# Engineering a nanobody against the cysteine desulfuration protein SufE

The nanobody covered a surface of actinomycete SufE built from short stretches of helix and the loops beside them. This patch combined exposed hydrophobic side chains with charged groups and backbone atoms available for hydrogen bonding.

Target sequence: MSLPAELAEIVADFKAVDGQDKLQLLLEFSSELPELPSHLEQAAMEPVPECQSPLFLDVDASDRDEVRLYFSAPAEAPTTRGFASILQQGLDGQSADAILAVPDDFYADLGLAALISPLRLRGMSAMLTRIKRRLS

Starting nanobody sequence: QVQLVESGGGLVRTGGSLRLSCAASGSTLKNALFKWYRQAPGLQREWIATIFGAEPLKYASSVEGRFTGSRENEETVYLYLNNLEPEDTAVYYCEVYLFSTKESYWGQGTQVTVSS

This is the structural model for those sequences.
Amino acid sequence: MSLPAELAEIVADFKAVDGQDKLQLLLEFSSELPELPSHLEQAAMEPVPECQSPLFLDVDASDRDEVRLYFSAPAEAPTTRGFASILQQGLDGQSADAILAVPDDFYADLGLAALISPLRLRGMSAMLTRIKRRLS
Amino acid sequence: QVQLVESGGGLVRTGGSLRLSCAASGSTLKNALFKWYRQAPGLQREWIATIFGAEPLKYASSVEGRFTGSRENEETVYLYLNNLEPEDTAVYYCEVYLFSTKESYWGQGTQVTVSS
Repeated sequence: MSLPAELAEIVADFKAVDGQDKLQLLLEFSSELPELPSHLEQAAMEPVPECQSPLFLDVDASDRDEVRLYFSAPAEAPTTRGFASILQQGLDGQSADAILAVPDDFYADLGLAALISPLRLRGMSAMLTRIKRRLS
Repeated sequence: QVQLVESGGGLVRTGGSLRLSCAASGSTLKNALFKWYRQAPGLQREWIATIFGAEPLKYASSVEGRFTGSRENEETVYLYLNNLEPEDTAVYYCEVYLFSTKESYWGQGTQVTVSS
């Protein structure tokens, strides 16, 4: 009933900081989101309209023991882009079963509710929901 | 060192709209956190909006649904005030917070007056 080790470590990092320091940590994650590989076009990716900023994702489950996750989000959207980076770093390379076992509400443990509106937080959770849909 | 100048205030009737601007100058504003506040005479300053990058993160319940924050570029943040009410009459201030230095800078404010 646990998160994958990388994702669990990220949750612990957020729990270790308070207040606006969480936004700084999120900004660091935003800067770490990998560029799309040259063979992947944004037009072929799934939009996540629940995010109030542009976000596109793709799930490569051709090998269900090693799922690959891709995201595209503008640098001007650091919370949206940062959460995508958290999922990419925490889940990329994991098995489909491990990803499907991640609680839908794990993002609540990041402690961002005091800083970010419920509408924007719902957009963040939709990313995980859509990833799981692609794996089901 | 960062300098902030608010503008766009004025006199408007109930139900009207205004666009406030916060013009910032100084180094390294790319990753700044912008906030809007207001202060009516004799009252405490009230936080009303937080903008992070191009993302409005949160609004005070008193203005949610009526006010919209945005950021045009590294130097300019807007606050769109819609469906204004007399209770919105206040001096409006912007603040920029720099994560790198953990310092805040404030503007001098712009007056918004909403008449019946």

Numbering runs sequentially along each chain and follows no antibody scheme. All structures and effects here were computed: a modelled interface, not a laboratory measurement, decided each outcome.

At the start, the binder's CDR1 and CDR3 loops met the target helix bearing Gln20, Asp21, Leu23, Gln24 and Leu27. CDR2 reached from this helix across target residues 76 to 80 and on to Ser117 and Arg120. Each trial altered the running best, initially this design, and was compared with it.

## Trial 1: Gly53Leu and Glu55Ser

Both changes lay in CDR2. Gly53 only grazed target Glu76 and Pro78, whereas Glu55 formed a salt bridge with target Arg120 and hydrogen bonds to target Ser53, Thr79 and Thr80.

Predicted binding was greatly reduced, and the pair was discarded. The variant had no reliable pose. Serine lacks the reach and charge of glutamate, and leucine adds bulk, so either could have been responsible.

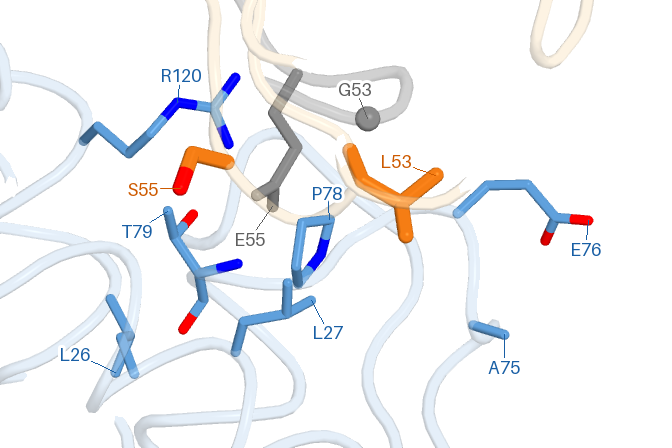
Gly53Leu and Glu55Ser overlaid on the earlier pose near target Glu76, Pro78, Thr79 and Arg120, with old side chains gray, new ones orange and target residues blue. In every panel, a dashed line is a polar contact in that particular model; the text follows the consensus of the predictions, so the two can differ.

## Trial 2: Gly53Asn

Binder Gly53, at the edge of target Glu76 and Pro78, was replaced by a polar asparagine.

Predicted affinity fell steeply, and glycine stayed. The complex could not be modelled with confidence. Possibly the loop, as it then stood, had little room for a side chain here.

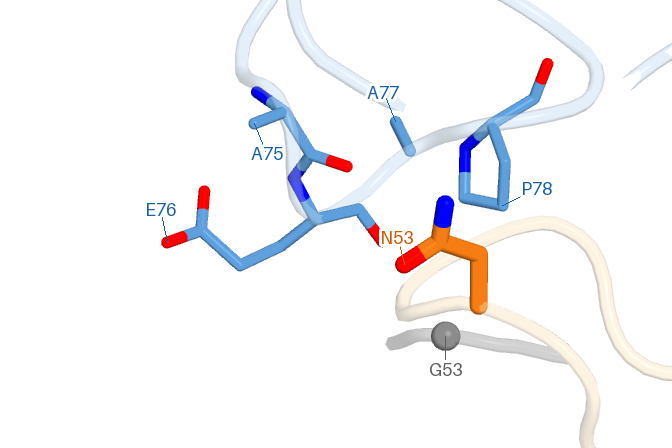
Gly53Asn placed on the earlier pose beside target Glu76 and Pro78.

## Trial 3: Tyr97Lys

Tyr97, in CDR3, made only marginal contact with target Gln20. Lysine exchanged its ring for a flexible, charged chain.

This variant was a far poorer predicted binder and was dropped. No dependable pose emerged. So light a contact hardly explained the loss; the ring may have supported neighbouring binder residues.

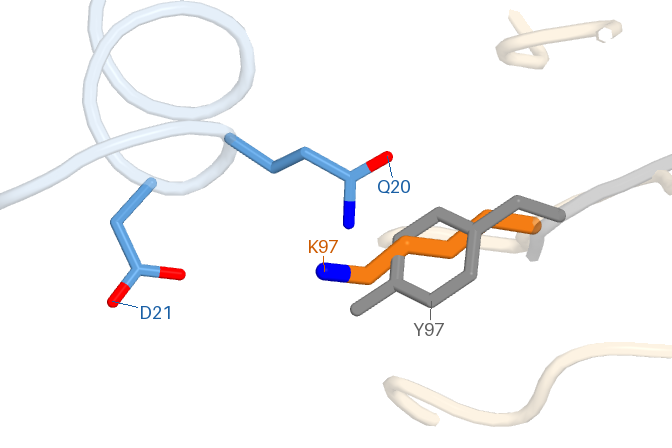
Tyr97Lys with target Gln20 and Asp21.

## Trial 4: Ala54Ser

Ala54, in CDR2, rested against target Glu76, and their backbones shared a hydrogen bond. Serine added a hydroxyl group.

Predicted binding improved, making this the running best. Ser54 kept those contacts and added a hydrogen bond to the Glu76 backbone, while binder Leu57 gained one to target Ser117. The small hydroxyl probably helped secure CDR2 against the exposed target loop.

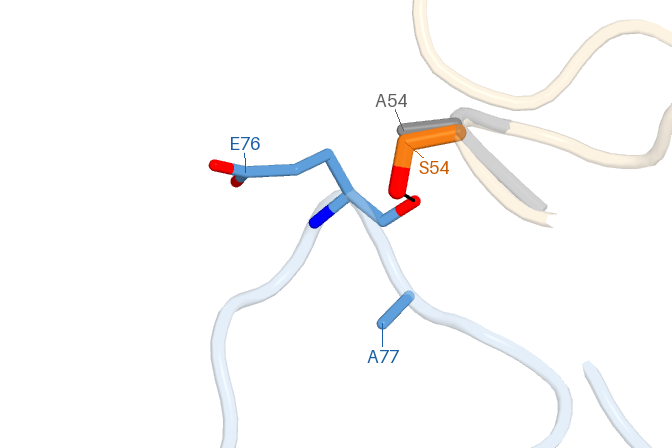
Ala54Ser with target Glu76 and Ala77.

## Trial 5: Gly53Leu

Leucine alone now replaced binder Gly53, which still lay lightly against target Glu76 and Pro78.

The change was expected to hurt badly and was not kept. Leu53 packed against Pro78, but binder Ser54 lost its hydrogen bonds and packing with Glu76. The new bulk appeared to displace its neighbour.

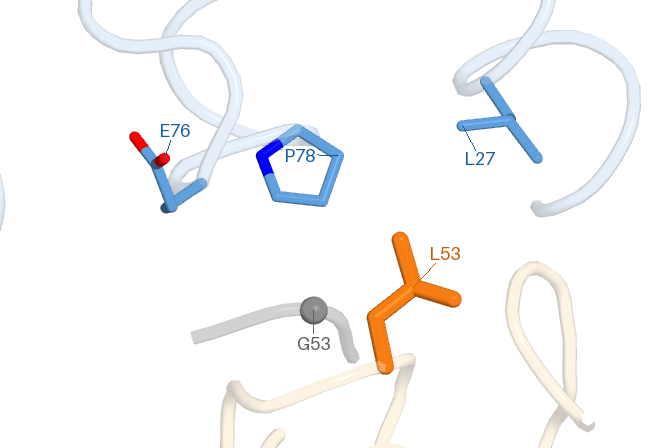
Gly53Leu with target Leu27, Glu76 and Pro78.

## Trial 6: Asn31Val and Lys35Gln

In CDR1, Asn31 leaned on target Leu27, and Lys35 hydrogen-bonded to target Gln20. Both were replaced.

Predicted affinity dropped sharply, so the running best stood. The model could not place the variant reliably. Glutamine may have been too short to reach Gln20, or branched valine may have disturbed the loop.

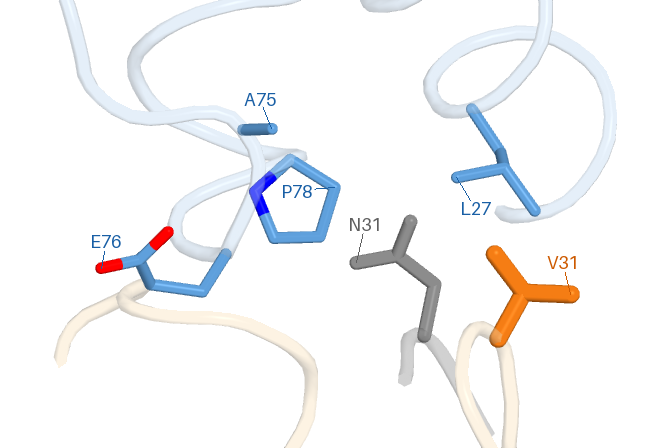
Asn31Val superimposed on the earlier pose near target Leu27 and Pro78.

## Trial 7: Gly53Ala and Glu55Gly

Binder Gly53, skimming target Glu76 and Pro78, gained a methyl group. Glu55 lost the side chain that engaged target Ser53, Thr79, Thr80 and Arg120.

The result was a much poorer predicted binder, which was set aside. Its pose was uncertain. Removing the carboxylate was a plausible cause, although alanine could also have contributed.

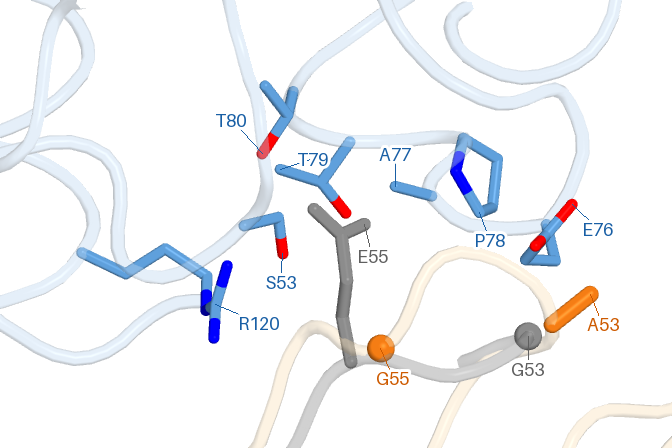
Gly53Ala and Glu55Gly on the earlier pose, with target Ser53, Glu76, Pro78, Thr79, Thr80 and Arg120.

## Trial 8: Lys35Arg and Ser54Thr

Two conservative changes were combined. Binder Lys35 hydrogen-bonded to target Gln20, and Ser54 to the backbone of target Glu76.

Predicted binding was strongly reduced, and neither change was retained. Thr54 preserved the serine's contacts, but Arg35 lost the hydrogen bond and only brushed Gln20. This cast suspicion on the bulkier arginine without clearing the threonine.

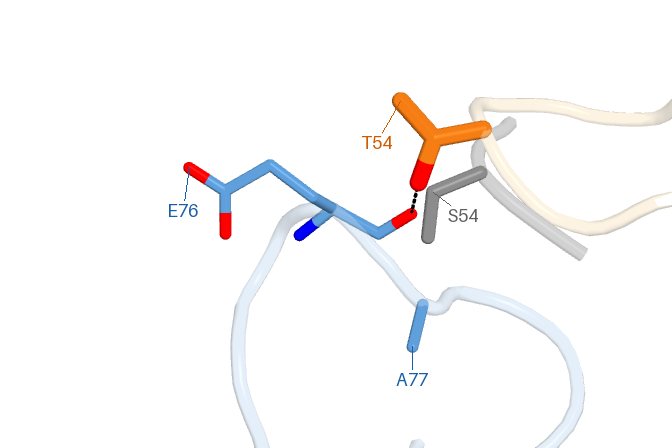
Ser54Thr with target Glu76 and Ala77.

## Trial 9: Leu57Ile and Lys58Tyr

In CDR2, Leu57 packed against target Leu23, Thr79 and Ile116, and its backbone bonded to Ser117. Lys58 hydrogen-bonded to the backbone of target Ala113 and Ala114.

Together, the changes were expected to hurt severely, and both were rejected. No trustworthy pose was found. Tyrosine probably could not imitate lysine's amino group, and isoleucine's different branching may have spoiled the packing.

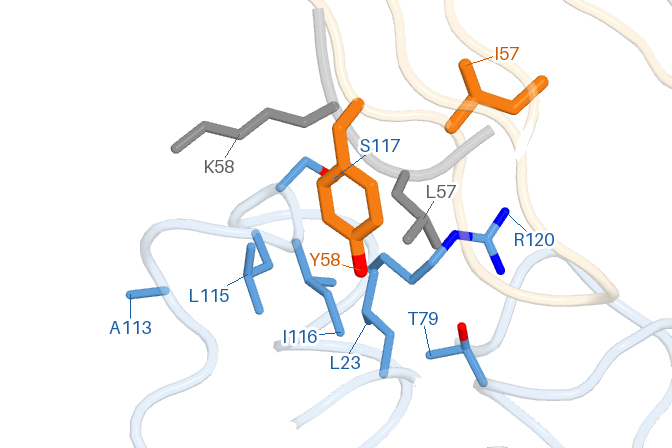
Leu57Ile and Lys58Tyr overlaid on the earlier pose near target Leu23, Thr79, Ala113, Ile116 and Ser117.

## Trial 10: Thr28Asp and Pro56Val

Thr28, in CDR1, had no persistent target contact. Pro56, in CDR2, hydrogen-bonded through its backbone to target Arg120.

Predicted affinity rose, and the pair entered the running best. Asp28 remained without a steady partner and Val56 kept the same bond, so the contacts did not explain the gain. Releasing proline's constraint may have relaxed CDR2, but neither change was tested alone.

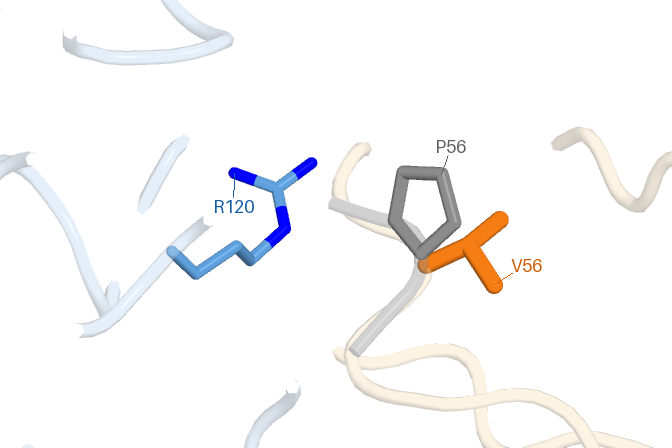
Pro56Val with target Arg120.

## Trial 11: Phe52Trp

Phe52, in CDR2, lay against a largely hydrophobic patch of target Leu23, Leu27, Pro78 and Thr79. Tryptophan enlarged its ring.

Predicted binding was greatly reduced, leaving phenylalanine in place. The variant lacked a credible pose, perhaps because the indole was too large for the site.

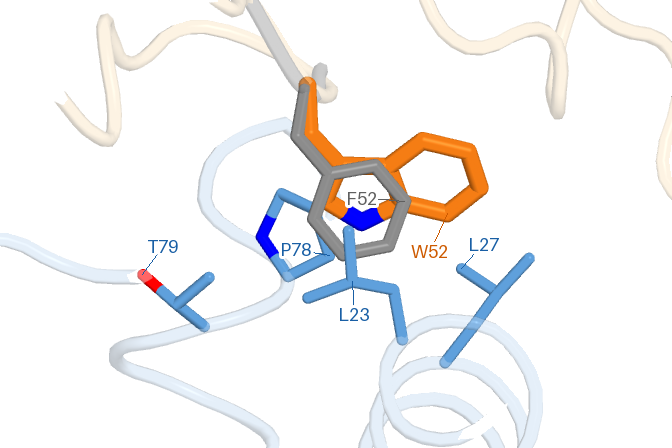
Phe52Trp placed on the earlier pose among target Leu23, Leu27, Pro78 and Thr79.

## Trial 12: Gly53Leu

Leucine replaced binder Gly53 in the design now carrying Asp28 and Val56. The glycine still scarcely met target Glu76 and Pro78.

Predicted affinity fell, though less steeply than in trial 5, and the change was dropped. Leu53 packed against both residues, but binder Leu57 lost a hydrogen bond to target Ser117. Accommodating the leucine again seemed to cost a contact elsewhere in CDR2.

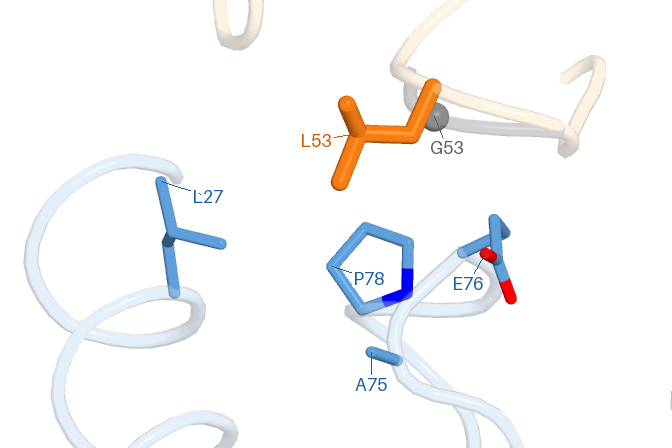
Gly53Leu with target Leu27, Glu76 and Pro78.

## Trial 13: Phe52Leu and Gly53Leu

Adjacent binder residues both became leucine. Phe52 had covered target Leu23, Leu27, Pro78 and Thr79, while Gly53 had grazed Glu76 and Pro78.

The variant was a better predicted binder and became the running best. Both leucines packed against Leu27 and Pro78, and Leu53 also met Glu76. Binder Glu55 gained packing with Pro78, and Phe99 with Leu27. In exchange, Glu55 lost its bond to the Thr80 backbone, and binder Leu57 lost contact with Thr79 and Ile116.

Since Gly53Leu alone had failed on the same background, shrinking residue 52 probably made room for it. Phe52Leu was never tested alone.

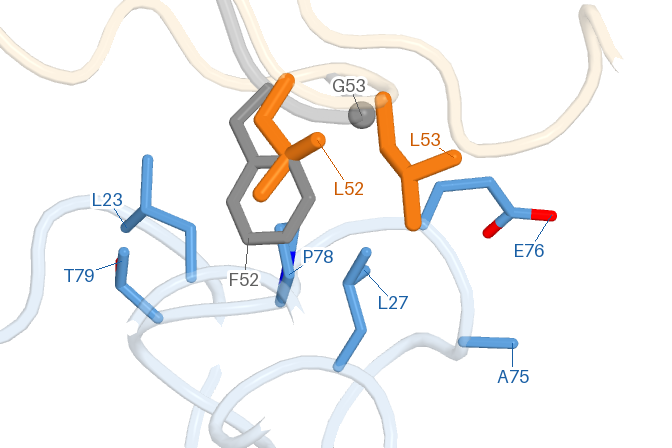
Phe52Leu and Gly53Leu with target Leu23, Leu27, Glu76, Pro78 and Thr79.

## Trial 14: Leu33Phe

Leu33, in CDR1, sat against target Gln20 and Leu23. Phenylalanine introduced a larger, rigid side chain.

The change was expected to hurt considerably and was discarded. Phe33 kept both partners and binder Leu57 regained target Ile116, but binder Asn31 and Leu52 lost target Leu27. The ring may have wedged the loops away from the helix.

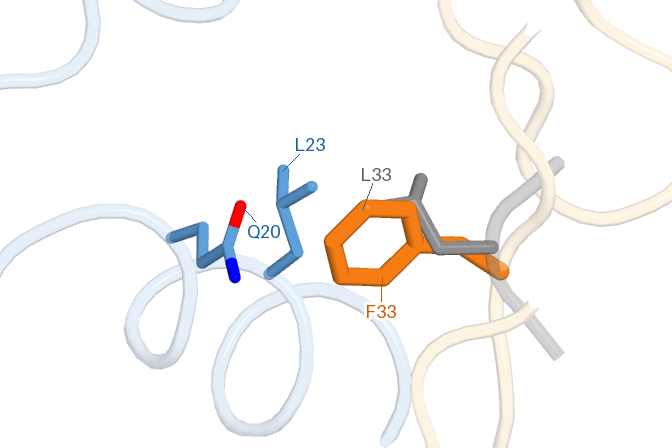
Leu33Phe with target Gln20 and Leu23.

## Trial 15: Leu52Ile

Binder Leu52, which touched target Leu27 and Pro78, was exchanged for its isomer.

Predicted binding was reduced, so leucine stayed. Ile52 retained Leu27 but lost Pro78. Branching nearer the backbone apparently prevented it from spanning both.

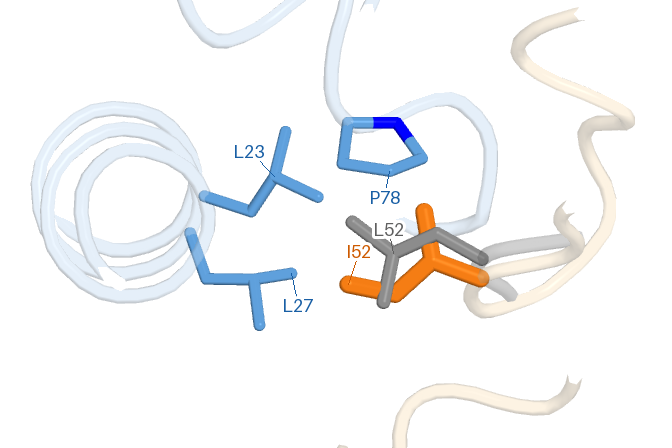
Leu52Ile with target Leu23, Leu27 and Pro78.

## The final design and what the target favors

The best design came from trial 13 and carried Thr28Asp, Phe52Leu, Gly53Leu, Ala54Ser and Pro56Val. It was a far better predicted binder than the start, with a confidently modelled interface.

Final sequence: QVQLVESGGGLVRTGGSLRLSCAASGSDLKNALFKWYRQAPGLQREWIATILLSEVLKYASSVEGRFTGSRENEETVYLYLNNLEPEDTAVYYCEVYLFSTKESYWGQGTQVTVSS

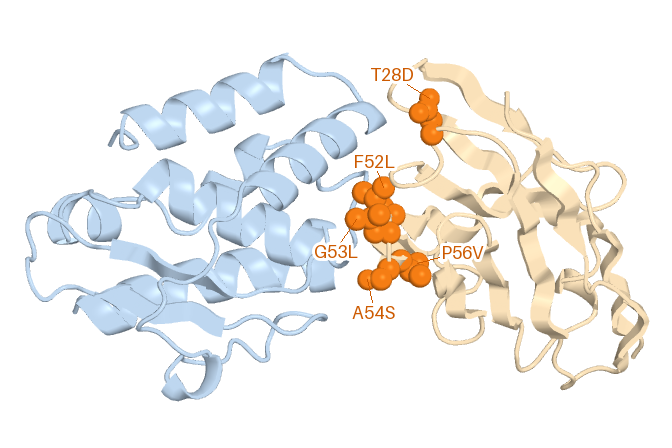
The final complex, with the target pale blue, the binder pale orange and side chains that differ from the start shown as orange spheres.

The predictions favored moderately sized hydrophobic side chains over target Leu23, Leu27 and Pro78: leucine at binder position 33 and paired leucines at 52 and 53, with Leu57 and Phe99 completing the packing.

Around this core, they favored polar groups of suitable reach. Binder Ser54 bonded to the target Glu76 backbone, and Glu55 engaged target Ser53, Thr79 and Arg120. Binder Lys35 reached target Gln20, and Lys58 the backbone of Ala113 and Ala114. Positions 35, 55, 57 and 58 were changed only in pairs, so their individual importance remained an inference. Binder Tyr97 finally contacted target Gln20 and Asp21, and the untested Lys102 formed a salt bridge with Asp21.

The predictions argued against larger rings at binder positions 33 and 52, isoleucine at 52, lysine at 97, and a side chain at 53 while Phe52 remained. Added packing was favored where neighbouring residues left room for it.